Nanobody mutations against a DUF4352 domain-containing protein

The target was a DUF4352 domain-containing protein from Amycolatopsis.

Target sequence: MARQSVDTQQVTLTGTDAGGTSPTAEGDIVDTGGTVFLLVSNTGASPATVTVQSQATYYGLDVEDLAVSVPAGATRAIGPLITEPFGFPASDANYKRAFVDYTGTVADLKRSVLSLT

Starting nanobody, numbered sequentially like the target: QVQLQESGGGLVQAGGSLRLSCAASGSTSDISSMGWYRQAPGKEREFVAGIKRGGTAKYADSVKGRFTISRDNDTVYLQMNSLKPEDTAVYYCAALVYSYRLGYEPTLYWGQGTQVTVSS

Here is the predicted structure of the unmutated complex.
């Protein structure tokens, strides 16, 4: 099983269905950008963790991943998913895209990738 | 703010070993990674080894197999084995402070350095 490439939905004046779909245990590949964010809802009984992997280094030192808790029954908007630090470099097939991992009961999660432009 | 104090440098014969230590103090909760750098006379400062809070380590090619970085909370160590004269340098501890809560303006803090001299 492989990571799922999740399309970015544009937020529009006519409304965008942001209900989302469930991720898998393999996680996602998402766009990055200054107006891009992840919307995650958790209908389960236990908290889940959404991890956006960092690809950034400074003078050879790595930046830790972004880990966000989504409590039971909660919804979290996570962003902006700025290309630095989250996007892969030009040498990678996933250039300017990010990896997102999910822990917990993924069937109880719904996520969307949204952008205001 | 973060202060870094190195120790363990000195003079050693080629083939010998040294262990460097670096303790961080101050506002250490947002330290992400720590590492070691070195600067030989007339050369630019170069990366030697780095380690995340979770223990993932990486090394410059020139020291792989000879040096081992380790970390216990906000103290980082560099075990240097099979030392060569070309390892002679001032070794600097560094800490990367990076917090998503406060924004992602990275700040790199440096120690004063400790001299390592490897004689033939």
């Amino acid at each position: 099983m492989a990571r799922q490439s999740v399309d970015t939905q544009q937020v529009t004046l006519t409304g965008t269905d942001a209900g989302g779909t469930s991720p898998t245990a393999e996680g996602d590949i998402v766009d990055t950008g200054g107006t891009v964010f992840l919307l995650v809802s958790n209908t389960g009984a236990s908290p889940a963790t959404v991890t956006v992997q960092s690809q950034a280094t400074y003078y050879g030192l790595d930046v830790e991943d972004l880990a966000v808790s989504v409590p039971a029954g909660a919804t979290r908007a996570i962003g902006p998913l700025i290309t630095e630090p989250f996007g892969f470099p030009a040498s990678d097939a996933n250039y300017k895209r990010a990896f997102v991992d999910y822990t917990g009961t993924v069937a109880d999660l719904k996520r969307s990738v949204l952008s205001l432009t | 703010q973060v202060q870094l104090q190195e120790s363990g440098g000195g003079l050693v014969q080629a083939g010998g070993s040294l262990r460097l230590s670096c303790a961080a103090s101050g506002s250490t909760s947002d330290i992400s990674s720590m590492g070691w750098y070195r600067q030989a006379p007339g050369k630019e400062r170069e990366f030697v080894a780095g380690i995340k809070r979770g223990g993932t380590a990486k090394y410059a090619d020139s020291v792989k197999g000879r040096f081992t970085i380790s970390r216990d909370n906000d103290t980082v160590y560099l075990q240097m084995n099979s030392l060569k004269p070309e390892d002679t340098a001032v070794y600097y501890c560094a800490a990367l402070v990076y917090s998503y809560r406060l924004g992602y303006e990275p700040t790199l803090y440096w120690g004063q350095g400790t001299q390592v001299t490897v004689s033939s």

Every structure and every effect on binding described here came from computation, with no experiment behind it.

1. The first mutant, S32T+S33G+R53K+Y98M, was expected to be a weaker binder than the starting design, our baseline. In the nanobody's CDR1, Ser32 and Ser33 had hydrogen-bonded to the backbone of target Glu64 and Asp62, respectively, and both bonds disappeared. Lys53 kept a backbone bond to target Glu64, while Met98 added target Tyr58 and Pro85 to its Val63 contact. The lost bonds may have outweighed that extra packing.

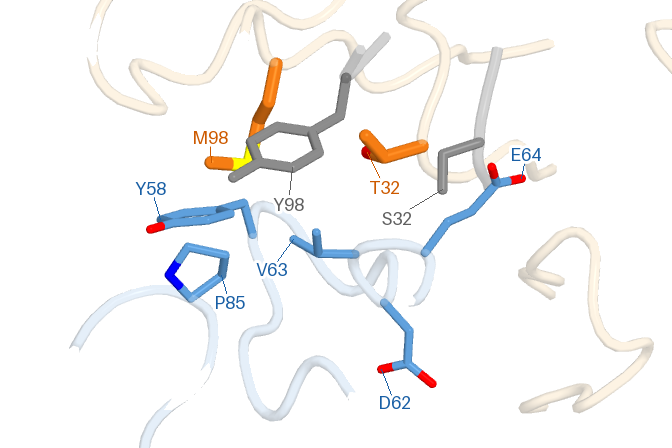
Y98M and S32T near target Asp62, Val63 and Glu64, with old side chains gray, new ones orange and target residues blue. Only one of the repeated predictions is pictured each time, with dashes for its possible hydrogen bonds; some don't hold up in repeat predictions, and the text doesn't count them.

2. M34F+G50A+A94T+Y98R also gave a weaker predicted binder. Arg98 in CDR3 gained a salt bridge to target Glu84, and Ala50 settled against target Leu61, which Phe34 and Thr94 only grazed. CDR2, however, lost some packing on target Asp62 and Glu64. No single mutation could be blamed.

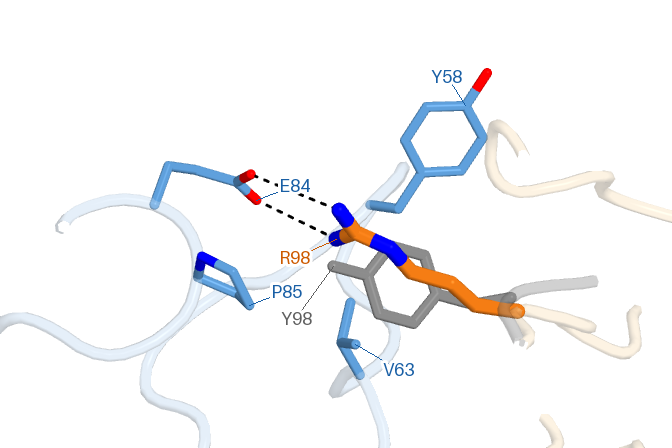
Y98R beside target Val63 and Glu84.

3. With Y104F, expected binding was essentially unchanged. This CDR3 ring still lay against target Ile82 and now reached Pro85 too, suggesting that the hydroxyl mattered little at this nonpolar patch.

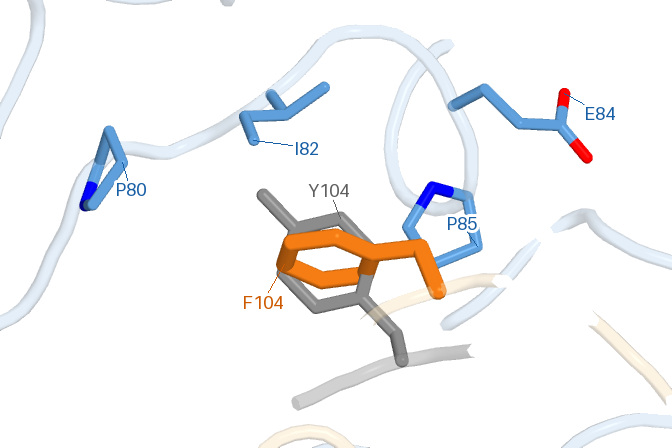
Y104F beside target Ile82 and Pro85.

4. We would expect a much weaker binder from S32E+G35Y+K58G+Y98F, which could not be placed reliably on the target. Nanobody Lys58 had supplied a salt bridge to target Asp62 and a hydrogen bond to the Gly60 backbone. Removing that side chain, adding an acid near target Glu64 and crowding target Leu61 with Tyr35 were all plausible causes.

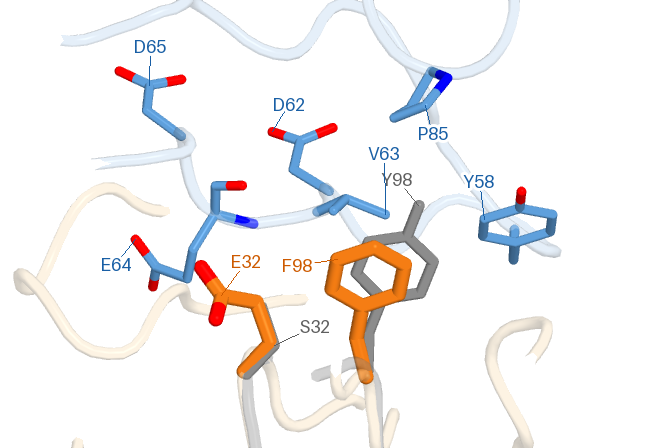
Y98F and S32E overlaid on the baseline pose, near target Val63 and Glu64.

5. S32G+L96R was likewise expected to bind far more weakly, and its position on the target was uncertain. Leu96 in CDR3 had nestled against target Tyr58 and Leu61, probably a poor setting for a long, charged side chain. Gly32 also removed the hydroxyl beside the target's Glu64 backbone.

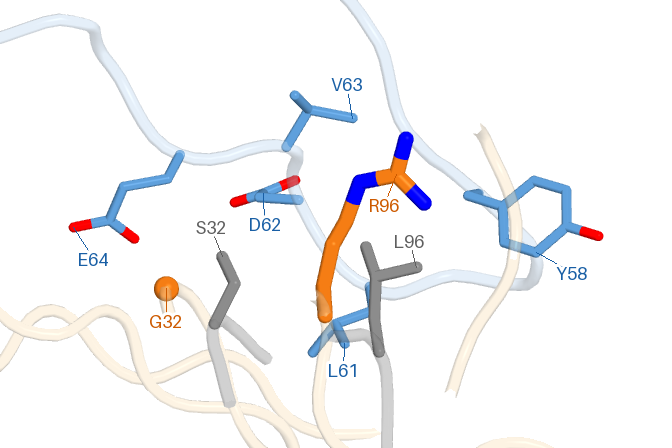
L96R and S32G near target Tyr58, Leu61 and Glu64.

6. P106R left predicted binding about where it was. Like the proline, this CDR3 arginine touched target Tyr58, and it added Val63 packing and a salt bridge to Glu84. The contacts did not explain why these additions brought no gain.

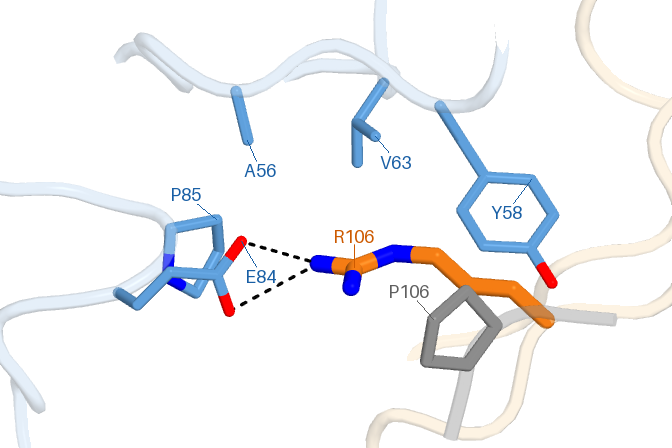
P106R beside target Tyr58, Val63 and Glu84.

7. For K52R+L108I, the expectation was again a comparable binder. Arg52 in CDR2 formed salt bridges with target Asp62 and Asp65, while Ile108 in CDR3 preserved the leucine's contact with target Tyr59. Exposed charge pairs often gain little, because both partners must give up water.

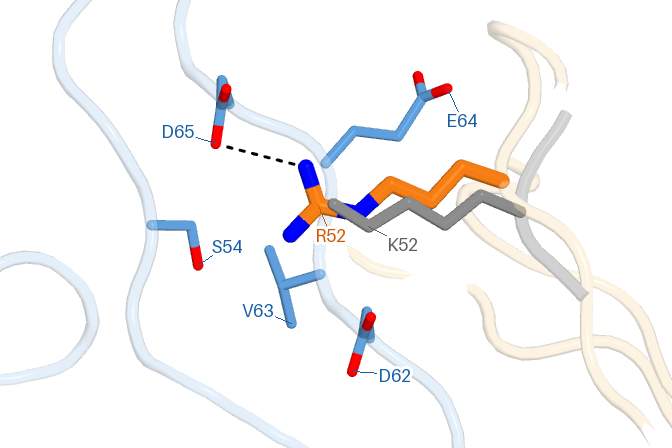
K52R beside target Asp62, Glu64 and Asp65.

8. G35R+Y104N was expected to be a weaker binder, and no dependable pose emerged. Nanobody Gly35 had only brushed target Leu61, and arginine may not have fitted there. Asn104 also gave up the ring that had covered target Ile82.

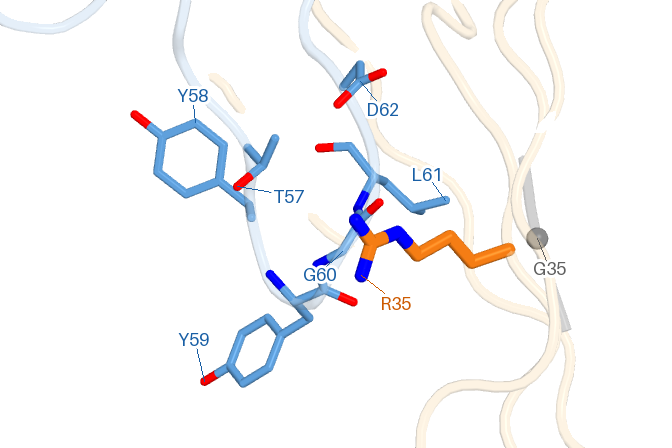
G35R overlaid on the baseline pose, near target Tyr58, Tyr59 and Leu61.

9. L96Y alone made for a much weaker expected binder, with no trustworthy placement. The nanobody's leucine had fitted against target Tyr58 and Leu61. Taken with the Arg96 mutant, this suggested a snug hydrophobic site with little room for anything larger.

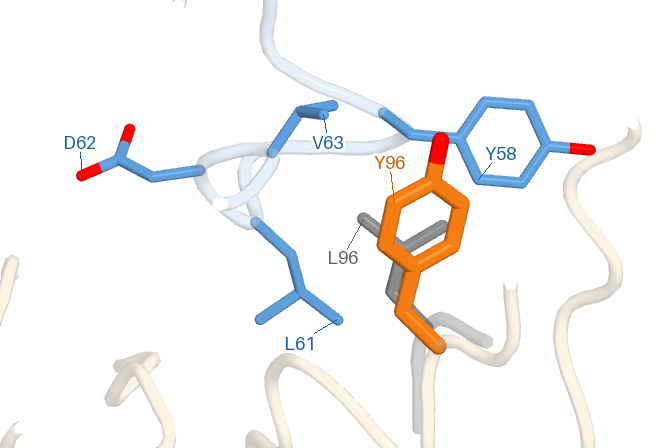
L96Y beside target Tyr58 and Leu61.

10. Predicted binding fell sharply with S32L+S33R+M34Y+K52S, and the complex could not be modelled with confidence. Both CDR1 serines that had bonded to the target backbone became bulky, and nanobody Lys52 no longer offered a long side chain to target Asp62 and Glu64. Crowding was possible, though the effects could not be separated.

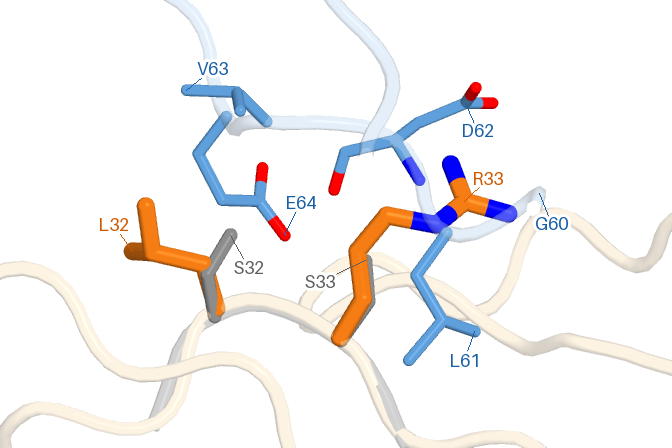
S33R and S32L overlaid on the baseline pose, near target Leu61, Asp62 and Glu64.

11. G35K+G54R, too, was expected to be a far weaker binder and lacked a convincing pose. These nanobody glycines had only skimmed target Leu61 and Glu64, respectively. Every mutant that enlarged position 35 had now fared poorly, hinting at limited space, although each carried other mutations.

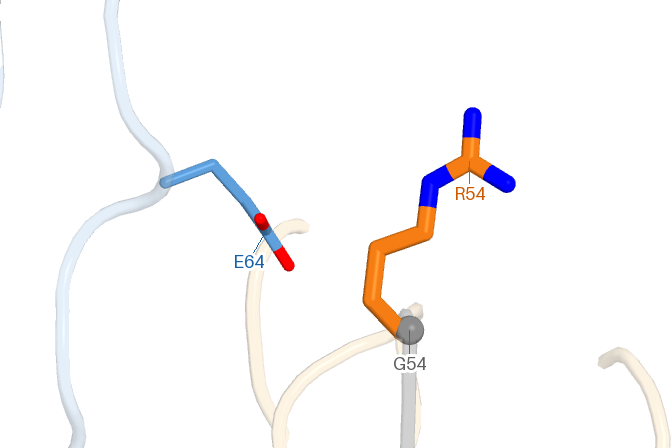
G54R overlaid on the baseline pose, near target Glu64.

12. Y98V was expected to be a much stronger binder and became the baseline. Tyr98 had pressed against target Val63, which the valine hardly reached. Nanobody Leu108 gained target Tyr58, while nanobody Tyr100 lost its bond to the target's Glu64 backbone. These contacts did not explain so large a gain, but a compact, branched residue may have let CDR3 settle better.

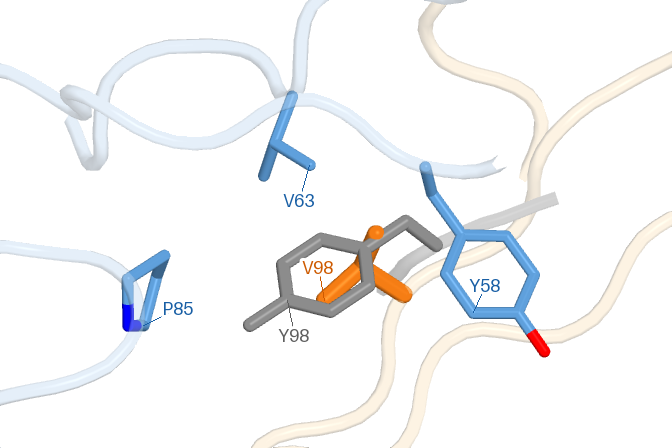
Y98V beside target Tyr58, Val63 and Pro85.

13. K52N+P106R yielded a stronger predicted binder, and both mutations joined the baseline. Asn52 hydrogen-bonded to target Asp62, where lysine had only made packing contact, and Arg106 again paired with target Glu84. Nanobody Arg53 traded its backbone bond to target Glu64 for a salt bridge. P106R had been neutral earlier, which pointed toward Asn52, but the new Val98 background left the credit uncertain.

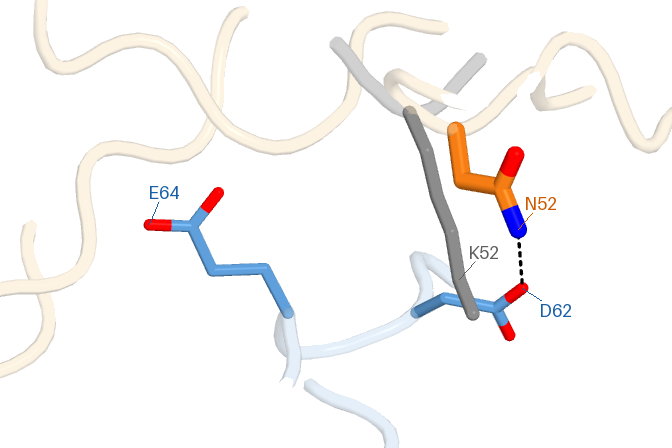
K52N beside target Asp62 and Glu64.

14. From S33A+G35I+V98I+Y104F we would expect a far weaker binder. Ala33 lost the bond to the target's Asp62 backbone, Ile98 stayed on target Val63, and Phe104 exchanged target Ile82 for Ala56. Ile35 now met target Tyr58, and framework Tyr37 and Phe47 switched partners, losing the target's Tyr59 backbone and Gly60, respectively. Bulk at position 35 may have displaced this target loop.

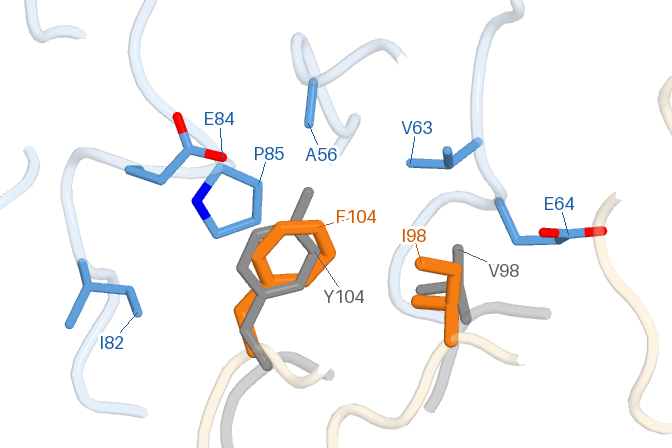
Y104F and V98I near target Ala56, Val63, Glu84 and Pro85.

15. L108Y was expected to be a weaker binder. The nanobody's tyrosine kept the leucine's contact with target Tyr59, and it added packing on Tyr58 and a hydrogen bond to that residue's backbone. The contacts gave no reason for the decline, though the site may prefer a smaller aliphatic group.

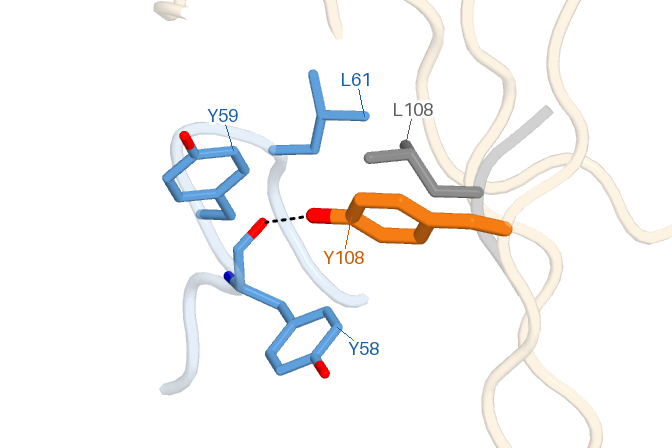
L108Y beside target Tyr58 and Tyr59.

16. S32Q+N52E+R53Y+R106N produced a much weaker expected binder. Gln32 retained the bond to the target's Glu64 backbone, but Glu52 brought negative charge close to target Asp62 and Glu64. Tyr53 and Asn106 gave up the salt bridges to target Glu64 and Glu84. Together, these changes probably made a poor match for an acidic surface.

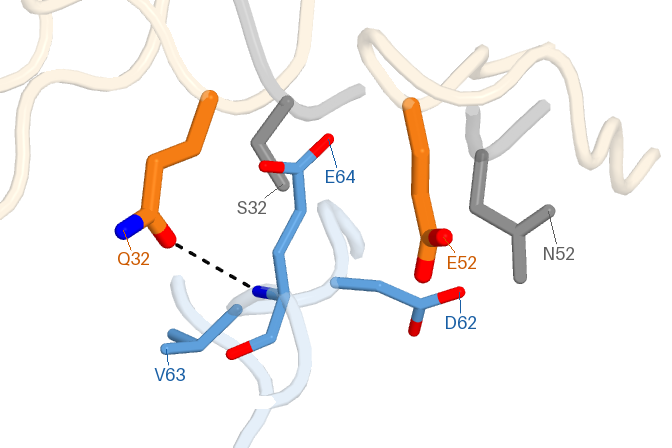
S32Q and N52E near target Asp62 and Glu64.

17. S33G+G54D+E105Y+L108I was expected to be a stronger binder, and all four mutations were kept. Ile108 lay against target Tyr58 as well as Tyr59, and framework Trp110 joined it on Tyr59, while framework Phe47 left target Gly60. Gly33 lost the bond to the target's Asp62 backbone, and neither Asp54 nor Tyr105 made lasting contact. Better packing around the target tyrosines may have helped, though L108I had shown no benefit when paired with K52R.

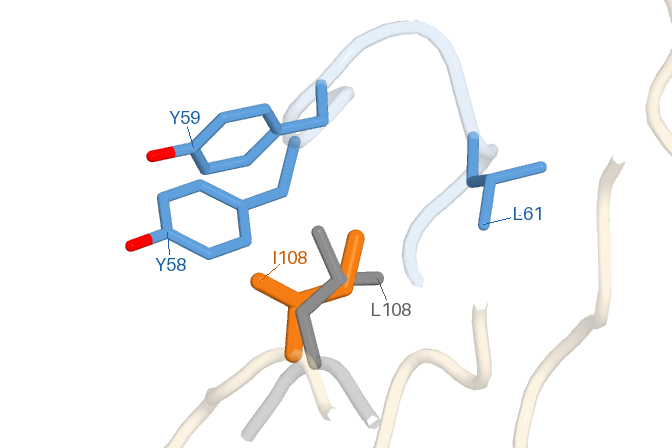
L108I beside target Tyr58 and Tyr59.

The best design overall carried S33G+K52N+G54D+Y98V+E105Y+P106R+L108I. It had a confidently modelled interface and was expected to be a much stronger binder than the starting nanobody.

Final sequence: QVQLQESGGGLVQAGGSLRLSCAASGSTSDISGMGWYRQAPGKEREFVAGINRDGTAKYADSVKGRFTISRDNDTVYLQMNSLKPEDTAVYYCAALVVSYRLGYYRTIYWGQGTQVTVSS

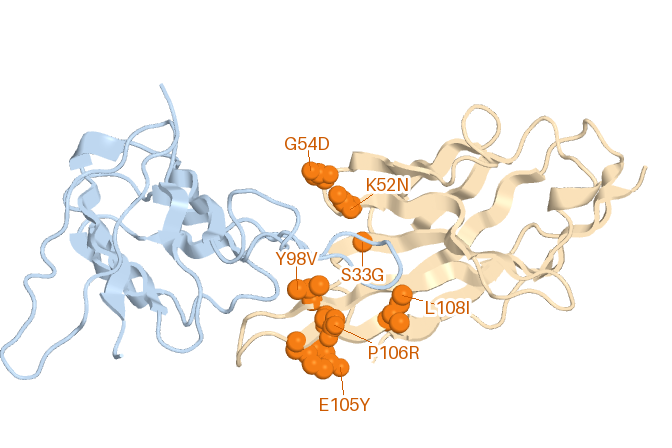
The whole final complex, with the target pale blue, the nanobody pale orange and side chains that differ from the start as orange spheres.

So what did this target want? Against its Tyr58, Tyr59, Leu61 and Val63, the predictions favored compact hydrophobic residues on the nanobody: leucine at 96, valine at 98, and isoleucine or leucine at 108, supported by framework Tyr37 and Trp110. Val98 was the clearest single gain. Nanobody Tyr100 and an aromatic ring at 104 covered the neighboring patch around target Pro85.

Along the target's acidic residues and exposed backbone, the favored design used hydrogen-bonding Ser32 and Asn52, with Lys58, Arg53 and Arg106 paired to target Asp62, Glu64 and Glu84, respectively. Extra salt bridges alone did not reliably help. The predictions argued against tyrosine at nanobody positions 96, 98 or 108. Less directly, since those mutations came in groups, they also disfavored enlarging Gly35 or placing an acid at 32 or 52, close to the target's own acids.